Student: The target is a tetratricopeptide repeat protein from Clostridium, or possibly one domain of it: MKNIDKALNINPNYGYGRFNKALAYELYGHYDEALSWYDKALEVEKYVWSYYGKASIYGRRGDVANTVKYLKIAIDMQESVKEEAKKEKDFDNVRNSKEFMELVK

The starting binder is: SLLDDDNLSDEEKRELFRHMRAQARAAVKEVRREIEGGDDPDEEELERNVEAIVERVAKGVLNYIKRMLQ

A model of the two together, with the target as the first chain:
């Protein structure tokens, strides 16, 4: 981790490195760490898939309000996010909420 | 930045994201297989495992972008 963090801080693409780290934590099942690293990535780059990643973690938790908050930001940046969200199993716990259905329709 | 490369269309950026997730899922599977038993790591082991995943994803992403831009 320290060597990767140093390389990412020197590399002009360090927004990618922070996002990649968030994604790694998320898929390893460490969601609080993933949320923290998505926020760190968003500090340096407003990246659509960092917002989407946060939405998917809150979706897993059944947290409709935060899911919709972050998913709307991602969709407003790039409409094709709707198609990804329709397929994403991480939203299964919020998929039947009115707010989610209105957002991805 | 690589994530916001104007040379990539919105669809190419979406496919890159899907590729990154696929690479990360594969890397997680490999890391868990190597530690046998699948127990949750302590903090130092977690950081090492995440580093391994990040490195594999970064390599895979670079190869993928080379193919997209051919």
């Amino acid at each position: 981790m320290k060597n990767i963090d140093k390389a990412l801080n020197i590399n002009p693409n360090y927004g990618y490195g922070r996002f990649n780290k968030a994604l790694a934590y998320e898929l390893y099942g460490h969601y609080d760490e993933a949320l923290s690293w998505y926020d760190k990535a968003l500090e340096v780059e407003k990246y659509v898939w960092s917002y989407y990643g946060k939405a998917s973690i809150y979706g897993r938790r059944g947290d409709v309000a935060n899911t919709v908050k972050y998913l709307k930001i991602a969709i407003d940046m790039q409409e094709s996010v709707k198609e990804e969200a329709k397929k994403e199993k991480d939203f299964d716990n919020v998929r039947n909420s009115k707010e989610f259905m209105e957002l991805v329709k | 930045s690589l994530l916001d490369d104007d040379n990539l269309s919105d669809e190419e950026k979406r496919e890159l994201f899907r590729h990154m997730r696929a690479q990360a899922r594969a890397a997680v599977k490999e890391v868990r297989r190597e530690i046998e038993g699948g127990d949750d790591p302590d903090e130092e082991e977690l950081e090492r495992n995440v580093e391994a995943i990040v490195e594999r994803v970064a390599k895979g992403v670079l190869n993928y972008i080379k193919r997209m831009l051919q």

Where do they meet?

Tutor: The binder's first helix lies across the target's Phe19, Trp49, Tyr52, Leu23 and Leu27, with Gln78 and Glu84 nearby. Its second helix covers the target's Asn20 to Tyr28, and its N-terminal loop reaches Glu45. All structures and outcomes here are computed, not measured. Each trial is compared with the baseline, the best design so far.

Student: Is D10Y with P41I bad news for binding?

Tutor: Yes, predicted binding suffers badly. Binder Asp10, in the first helix, has a backbone hydrogen bond with target Gln78, while the loop residue Pro41 only grazes target Tyr28. The double mutant cannot be placed reliably, so neither mutation can be singled out.

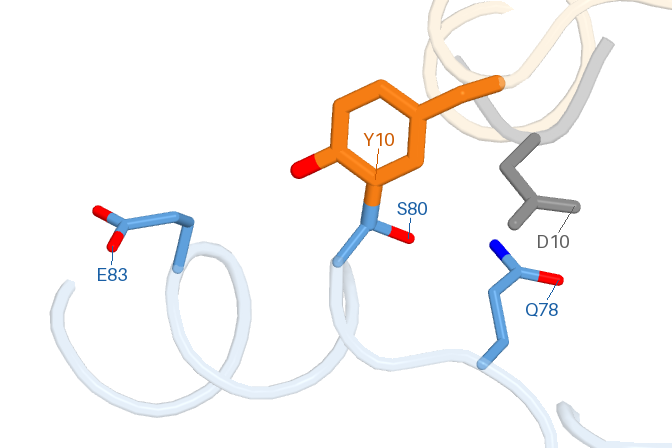
D10Y near target Gln78, Ser80 and Glu83, with the old side chain gray, the new one orange and target residues blue. Dashes in these pictures mark polar contacts in a single prediction; only those that persist from model to model count as bonds in the text.

Student: Would you estimate that N49Y improves, impairs or maintains binding?

Tutor: It likely improves predicted binding and becomes the baseline. The contacts don't explain why: binder Asn49, in the second helix, hydrogen-bonds to target Tyr28, whereas the tyrosine only brushes it.

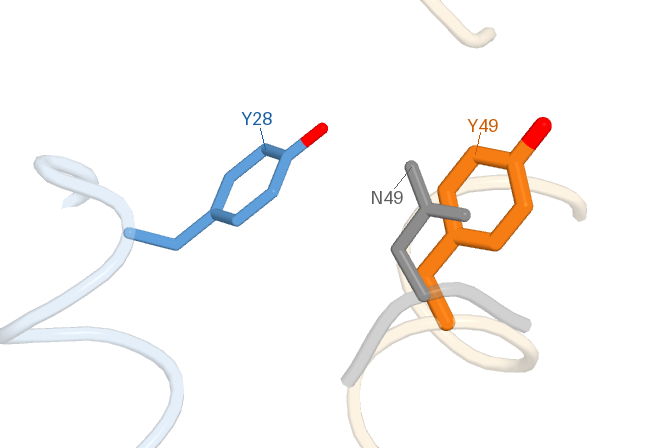
N49Y beside target Tyr28.

Student: Is R32Y likely to be harmful?

Tutor: Yes, it is predicted to be very harmful. Binder Arg32, in the first helix, hydrogen-bonds to the backbone of target Tyr28. Tyrosine leans on that residue without making the bond, suggesting a need for a long, flexible donor. Binder Asp10 also loses its hydrogen bond.

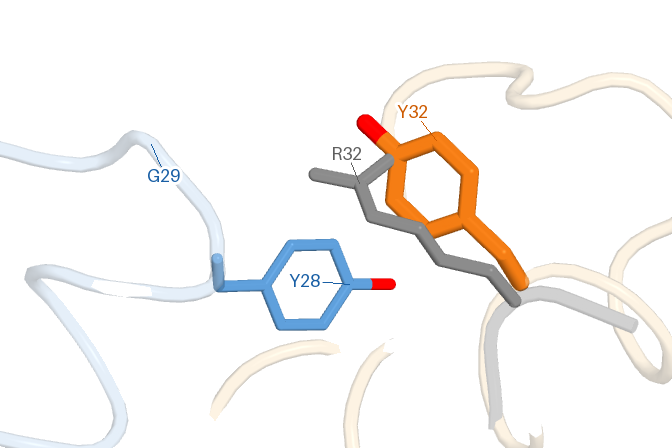
R32Y near target Tyr28 and Gly29.

Student: Is L2I harmful or helpful to the complex?

Tutor: Neither; it is predicted to be roughly neutral and isn't kept. Binder Leu2, in the N-terminal loop, rests against target Leu8. Isoleucine makes no lasting contact, so that touch seems dispensable.

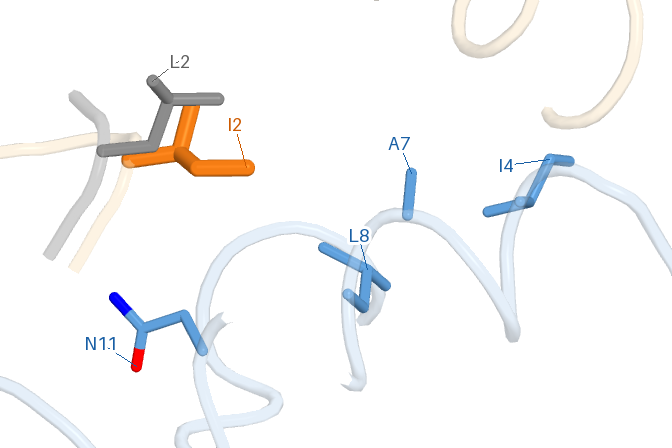
L2I near target Ile4, Ala7, Leu8 and Asn11.

Student: Is R18E bad news?

Tutor: Yes, predicted binding falls sharply. Binder Arg18, in the first helix, forms a salt bridge with target Glu84 despite the like charge of target Lys87. Glutamate pairs with Lys87 but sits against Glu84, and binder Asp10 loses its hydrogen bond. Glu84 appears to be the more valuable partner.

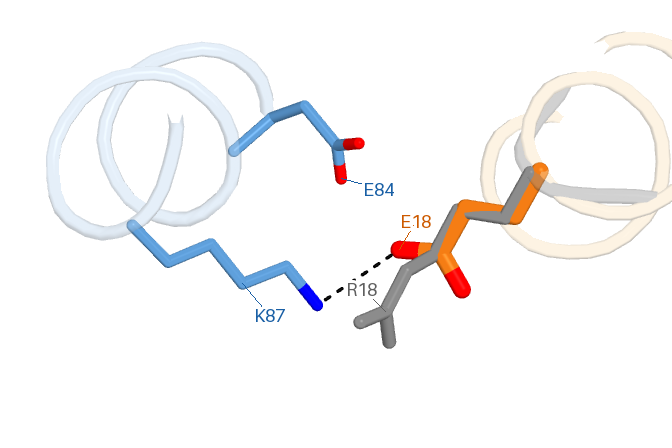
R18E with target Glu84 and Lys87.

Student: What is your estimate for F17I?

Tutor: It likely impairs binding severely. Binder Phe17, in the first helix, nestles among the target's Phe19, Trp49 and Tyr52. With isoleucine, no dependable complex is modelled. A shorter, branched side chain probably cannot fill this aromatic pocket.

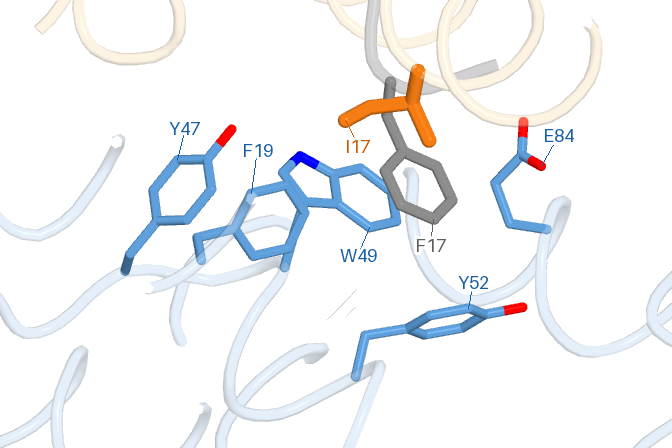
F17I among target Phe19, Trp49 and Tyr52.

Student: Is R14H likely to hurt?

Tutor: No, it is predicted to be neutral, and the baseline stays. Binder Arg14, in the first helix, lies against target Trp49 and Ser80 and forms a salt bridge with Glu84. Histidine keeps the packing and hydrogen-bonds to Ser80 and Glu84. That may offset the lost bridge, as may ending the repulsion from target Lys87.

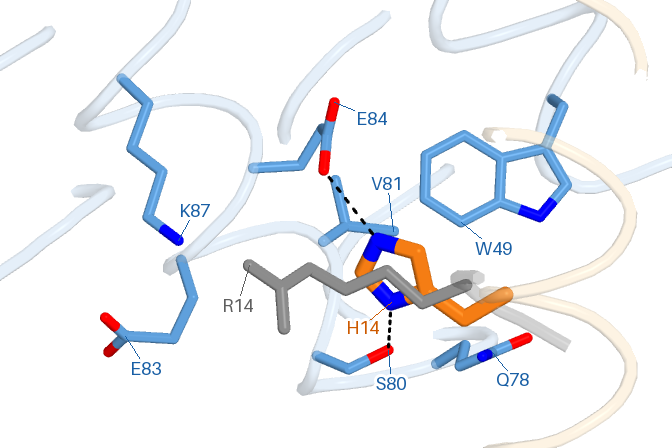
R14H near target Trp49, Ser80, Glu84 and Lys87.

Student: Does L46I harm or help?

Tutor: Neither, by prediction, so it is set aside. Binder Leu46, in the second helix, touches the target's Tyr25, Tyr28 and His30. Isoleucine gives up Tyr25, but the other two apparently suffice.

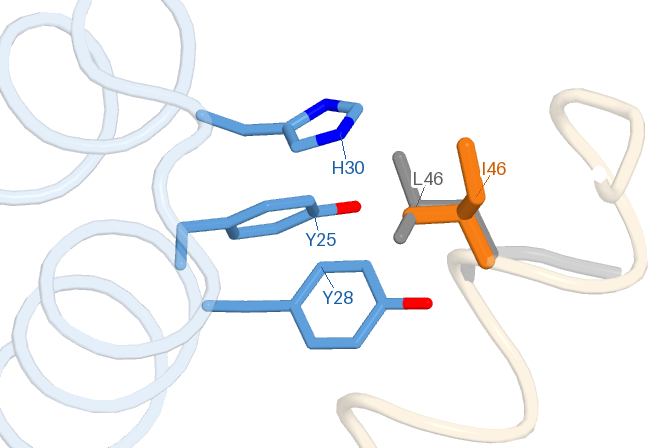
L46I with target Tyr25, Tyr28 and His30.

Student: Are L3S and V50T together bad news?

Tutor: Yes, predicted binding drops steeply. In the binder's loop, Ser3 trades leucine's contacts with target Tyr16 and Tyr47 for hydrogen bonds to Glu45. In the second helix, Thr50 keeps target Tyr25 but exchanges Lys21 for Ala24. Binder Val54 also loses its backbone hydrogen bond with target Asn20. Both mutations make a hydrophobic contact polar, and either could be responsible.

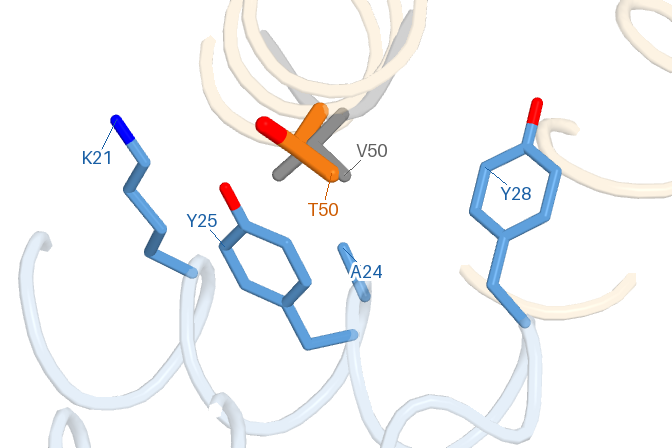
V50T near target Lys21, Ala24, Tyr25 and Tyr28.

Student: Does D10S improve, impair or maintain binding?

Tutor: It is predicted to impair it greatly. Serine loses the backbone hydrogen bond and only skims target Gln78 and Ser80. Aspartate's side chain may help hold this stretch of the binder in bonding position.

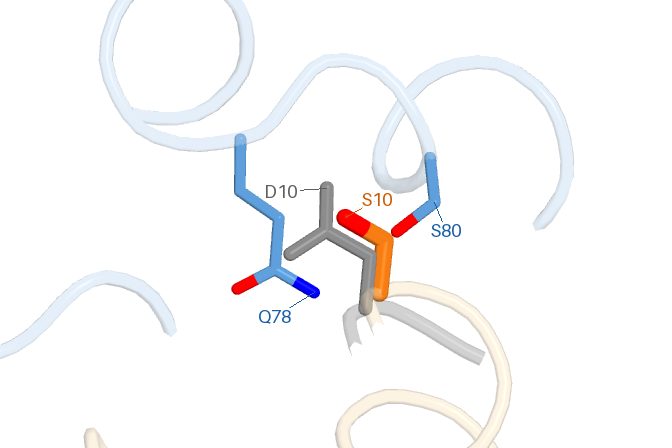
D10S near target Gln78 and Ser80.

Student: Is F17E likely to be harmful?

Tutor: Yes, severely so in the prediction. The ring's contacts with target Phe19, Trp49 and Tyr52 give way to no trustworthy placement at all. Burying a charge is probably costly, though the isoleucine result suggests that losing the ring is enough.

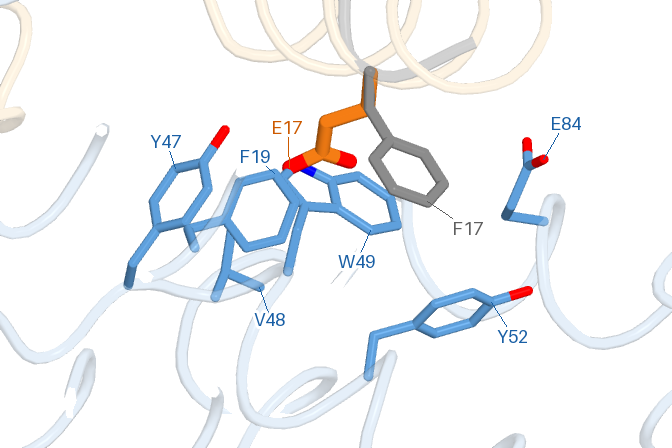
F17E, laid onto the earlier design's pose, among target Phe19, Trp49 and Tyr52.

Student: Is S1A harmful or helpful?

Tutor: Harmful, according to the prediction. Ser1, at the binder's tip, hydrogen-bonds to target Glu45. Alanine lacks the hydroxyl and hardly reaches that residue, perhaps loosening the loop.

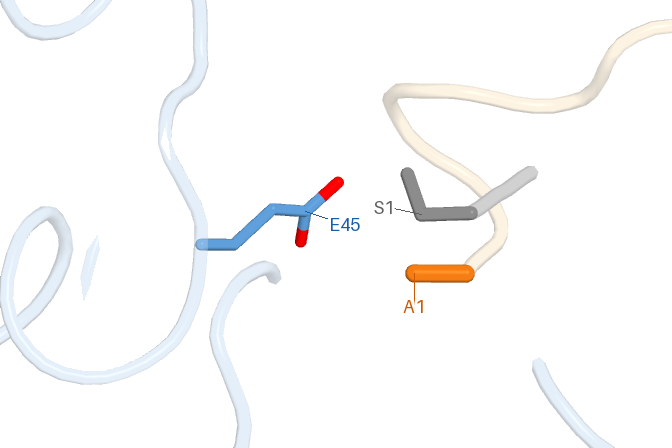
S1A beside target Glu45.

Student: Is L2V with R18M bad news?

Tutor: Yes, predicted binding declines. Binder Val2 only brushes target Ala7 and Leu8, while Met18 still lies against target Glu84 without a salt bridge. Since L2I shed its contact harmlessly, the lost charge is the likelier cause, though this pair cannot prove it.

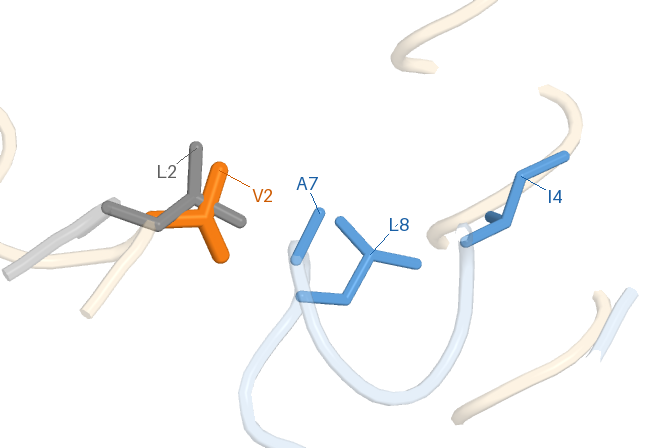
L2V near target Ile4, Ala7 and Leu8.

Student: And your estimate for D10E?

Tutor: It likely impairs binding, though less than D10S. Glutamate keeps the charge and the contact with target Gln78, yet loses the backbone hydrogen bond. Aspartate's length seems to matter too.

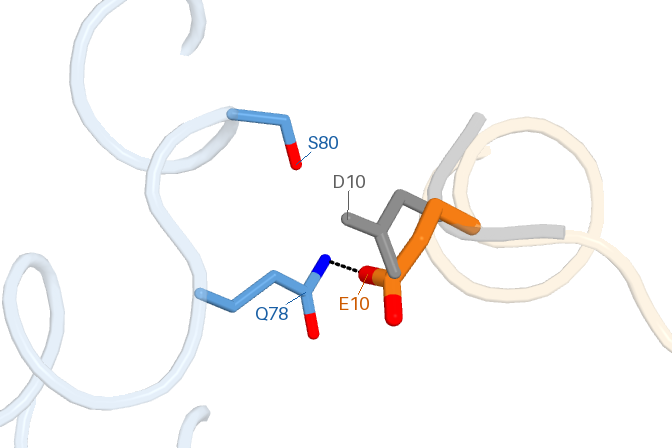
D10E near target Gln78 and Ser80.

Student: Are F17Y and V50I together likely to do harm?

Tutor: No, they are predicted to be beneficial, and both join the baseline. Binder Tyr17 keeps all three aromatic partners. Ile50 retains target Lys21 and Tyr25 and adds Ala24, plausibly filling the space better. Binder Arg21 also gains a salt bridge with target Glu26. The credit cannot be divided between the mutations.

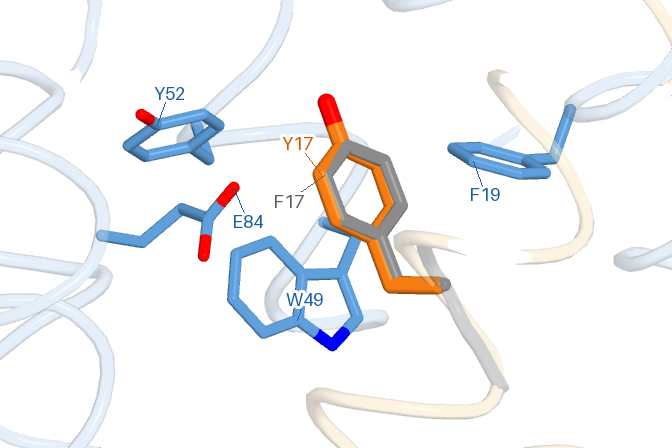
F17Y among target Phe19, Trp49, Tyr52 and Glu84.

Student: Does V28I harm or help the complex?

Tutor: Neither; predicted binding holds level, and valine stays. In the binder's first helix, both side chains touch target Leu27 and Tyr28. Small packing shifts elsewhere bring no evident advantage.

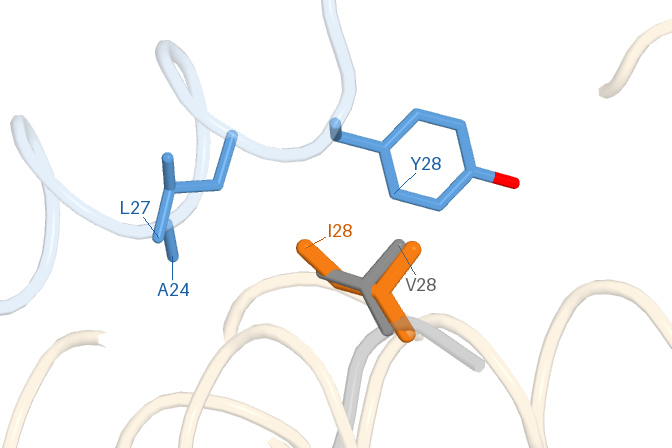
V28I with target Ala24, Leu27 and Tyr28.

Student: Is V57T bad news?

Tutor: No, good news: predicted binding rises, and this is the new baseline. In the binder's second helix, threonine sits against target Asn20 just as valine does. A hydroxyl may suit that polar neighbor, but no new hydrogen bond appears. Elsewhere, binder Leu3 and Ile53 gain contacts while Glu51 loses a salt bridge, so the cause is uncertain.

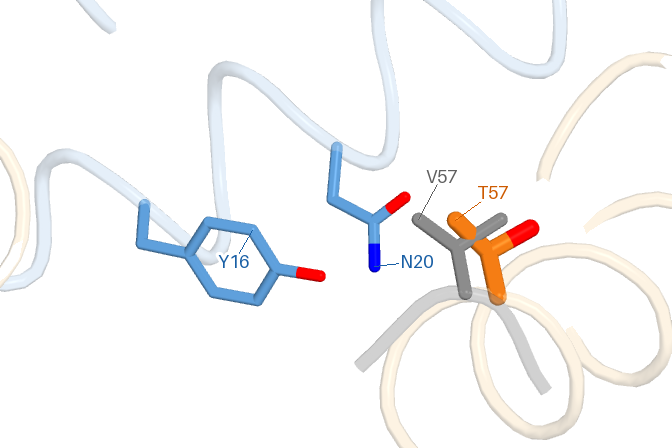
V57T near target Tyr16 and Asn20.

Student: Does R32K improve, impair or maintain binding?

Tutor: It likely maintains predicted binding and isn't adopted. Lysine preserves both the packing and the hydrogen bond to target Tyr28's backbone, supporting the idea of a long, flexible donor.

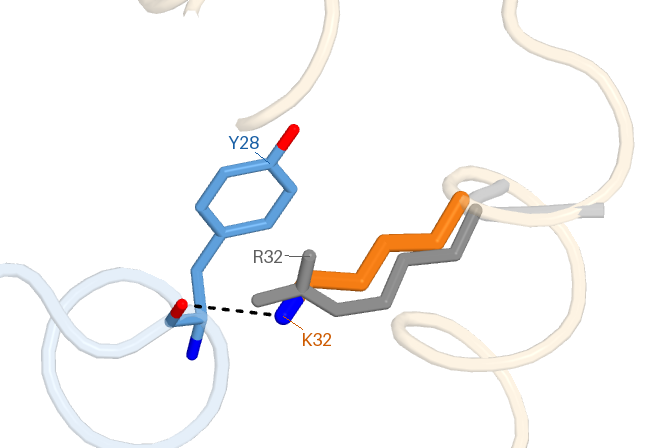
R32K beside target Tyr28.

Student: Is R32K with I65V likely to be harmful?

Tutor: No, the pair is predicted to be neutral and isn't kept. Binder Lys32 again holds target Tyr28, and position 65, in the second helix, makes no consistent target contact with either side chain. Binder Glu51 regains its salt bridge with target Lys21, without apparent benefit.

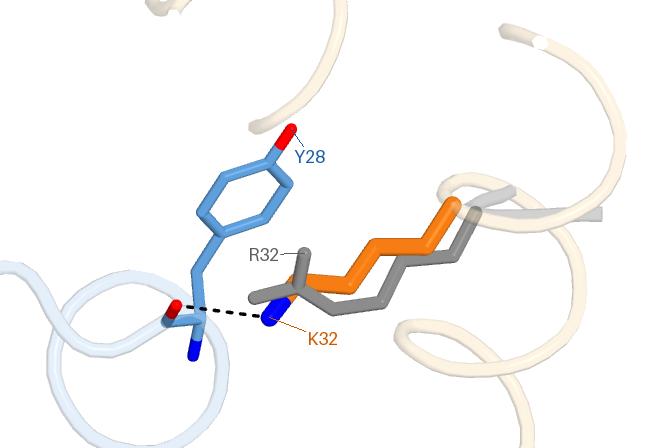
R32K with target Tyr28.

Student: Which design is best overall?

Tutor: The one carrying N49Y, F17Y, V50I and V57T. It has a confidently modelled interface and is predicted to bind far better than the start: SLLDDDNLSDEEKRELYRHMRAQARAAVKEVRREIEGGDDPDEEELERYIEAIVERTAKGVLNYIKRMLQ

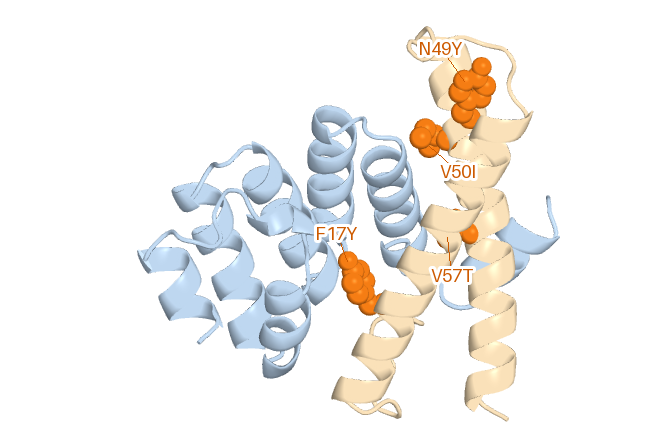
The final complex, with the target pale blue, the binder pale orange and side chains that differ from the start as orange spheres.

Student: So what does this target want from a binder?

Tutor: The predictions favor an aromatic ring at binder position 17, set among target Phe19, Trp49 and Tyr52. They also favor Asp10 at target Gln78, Arg18 at Glu84, Ser1 at Glu45, and arginine or lysine at 32 for Tyr28's backbone. Position 14 accepts arginine or histidine, and 28 and 46 tolerate isoleucine.

Tyr49 and Thr57 are preferred for less clear reasons, while the case for hydrophobic Leu3 and Ile50 rests on paired mutations. The changes to avoid are removing the ring at 17, putting an acid at 18, replacing Asp10 even with glutamate, and giving up the hydrogen bonds at 1 and 32.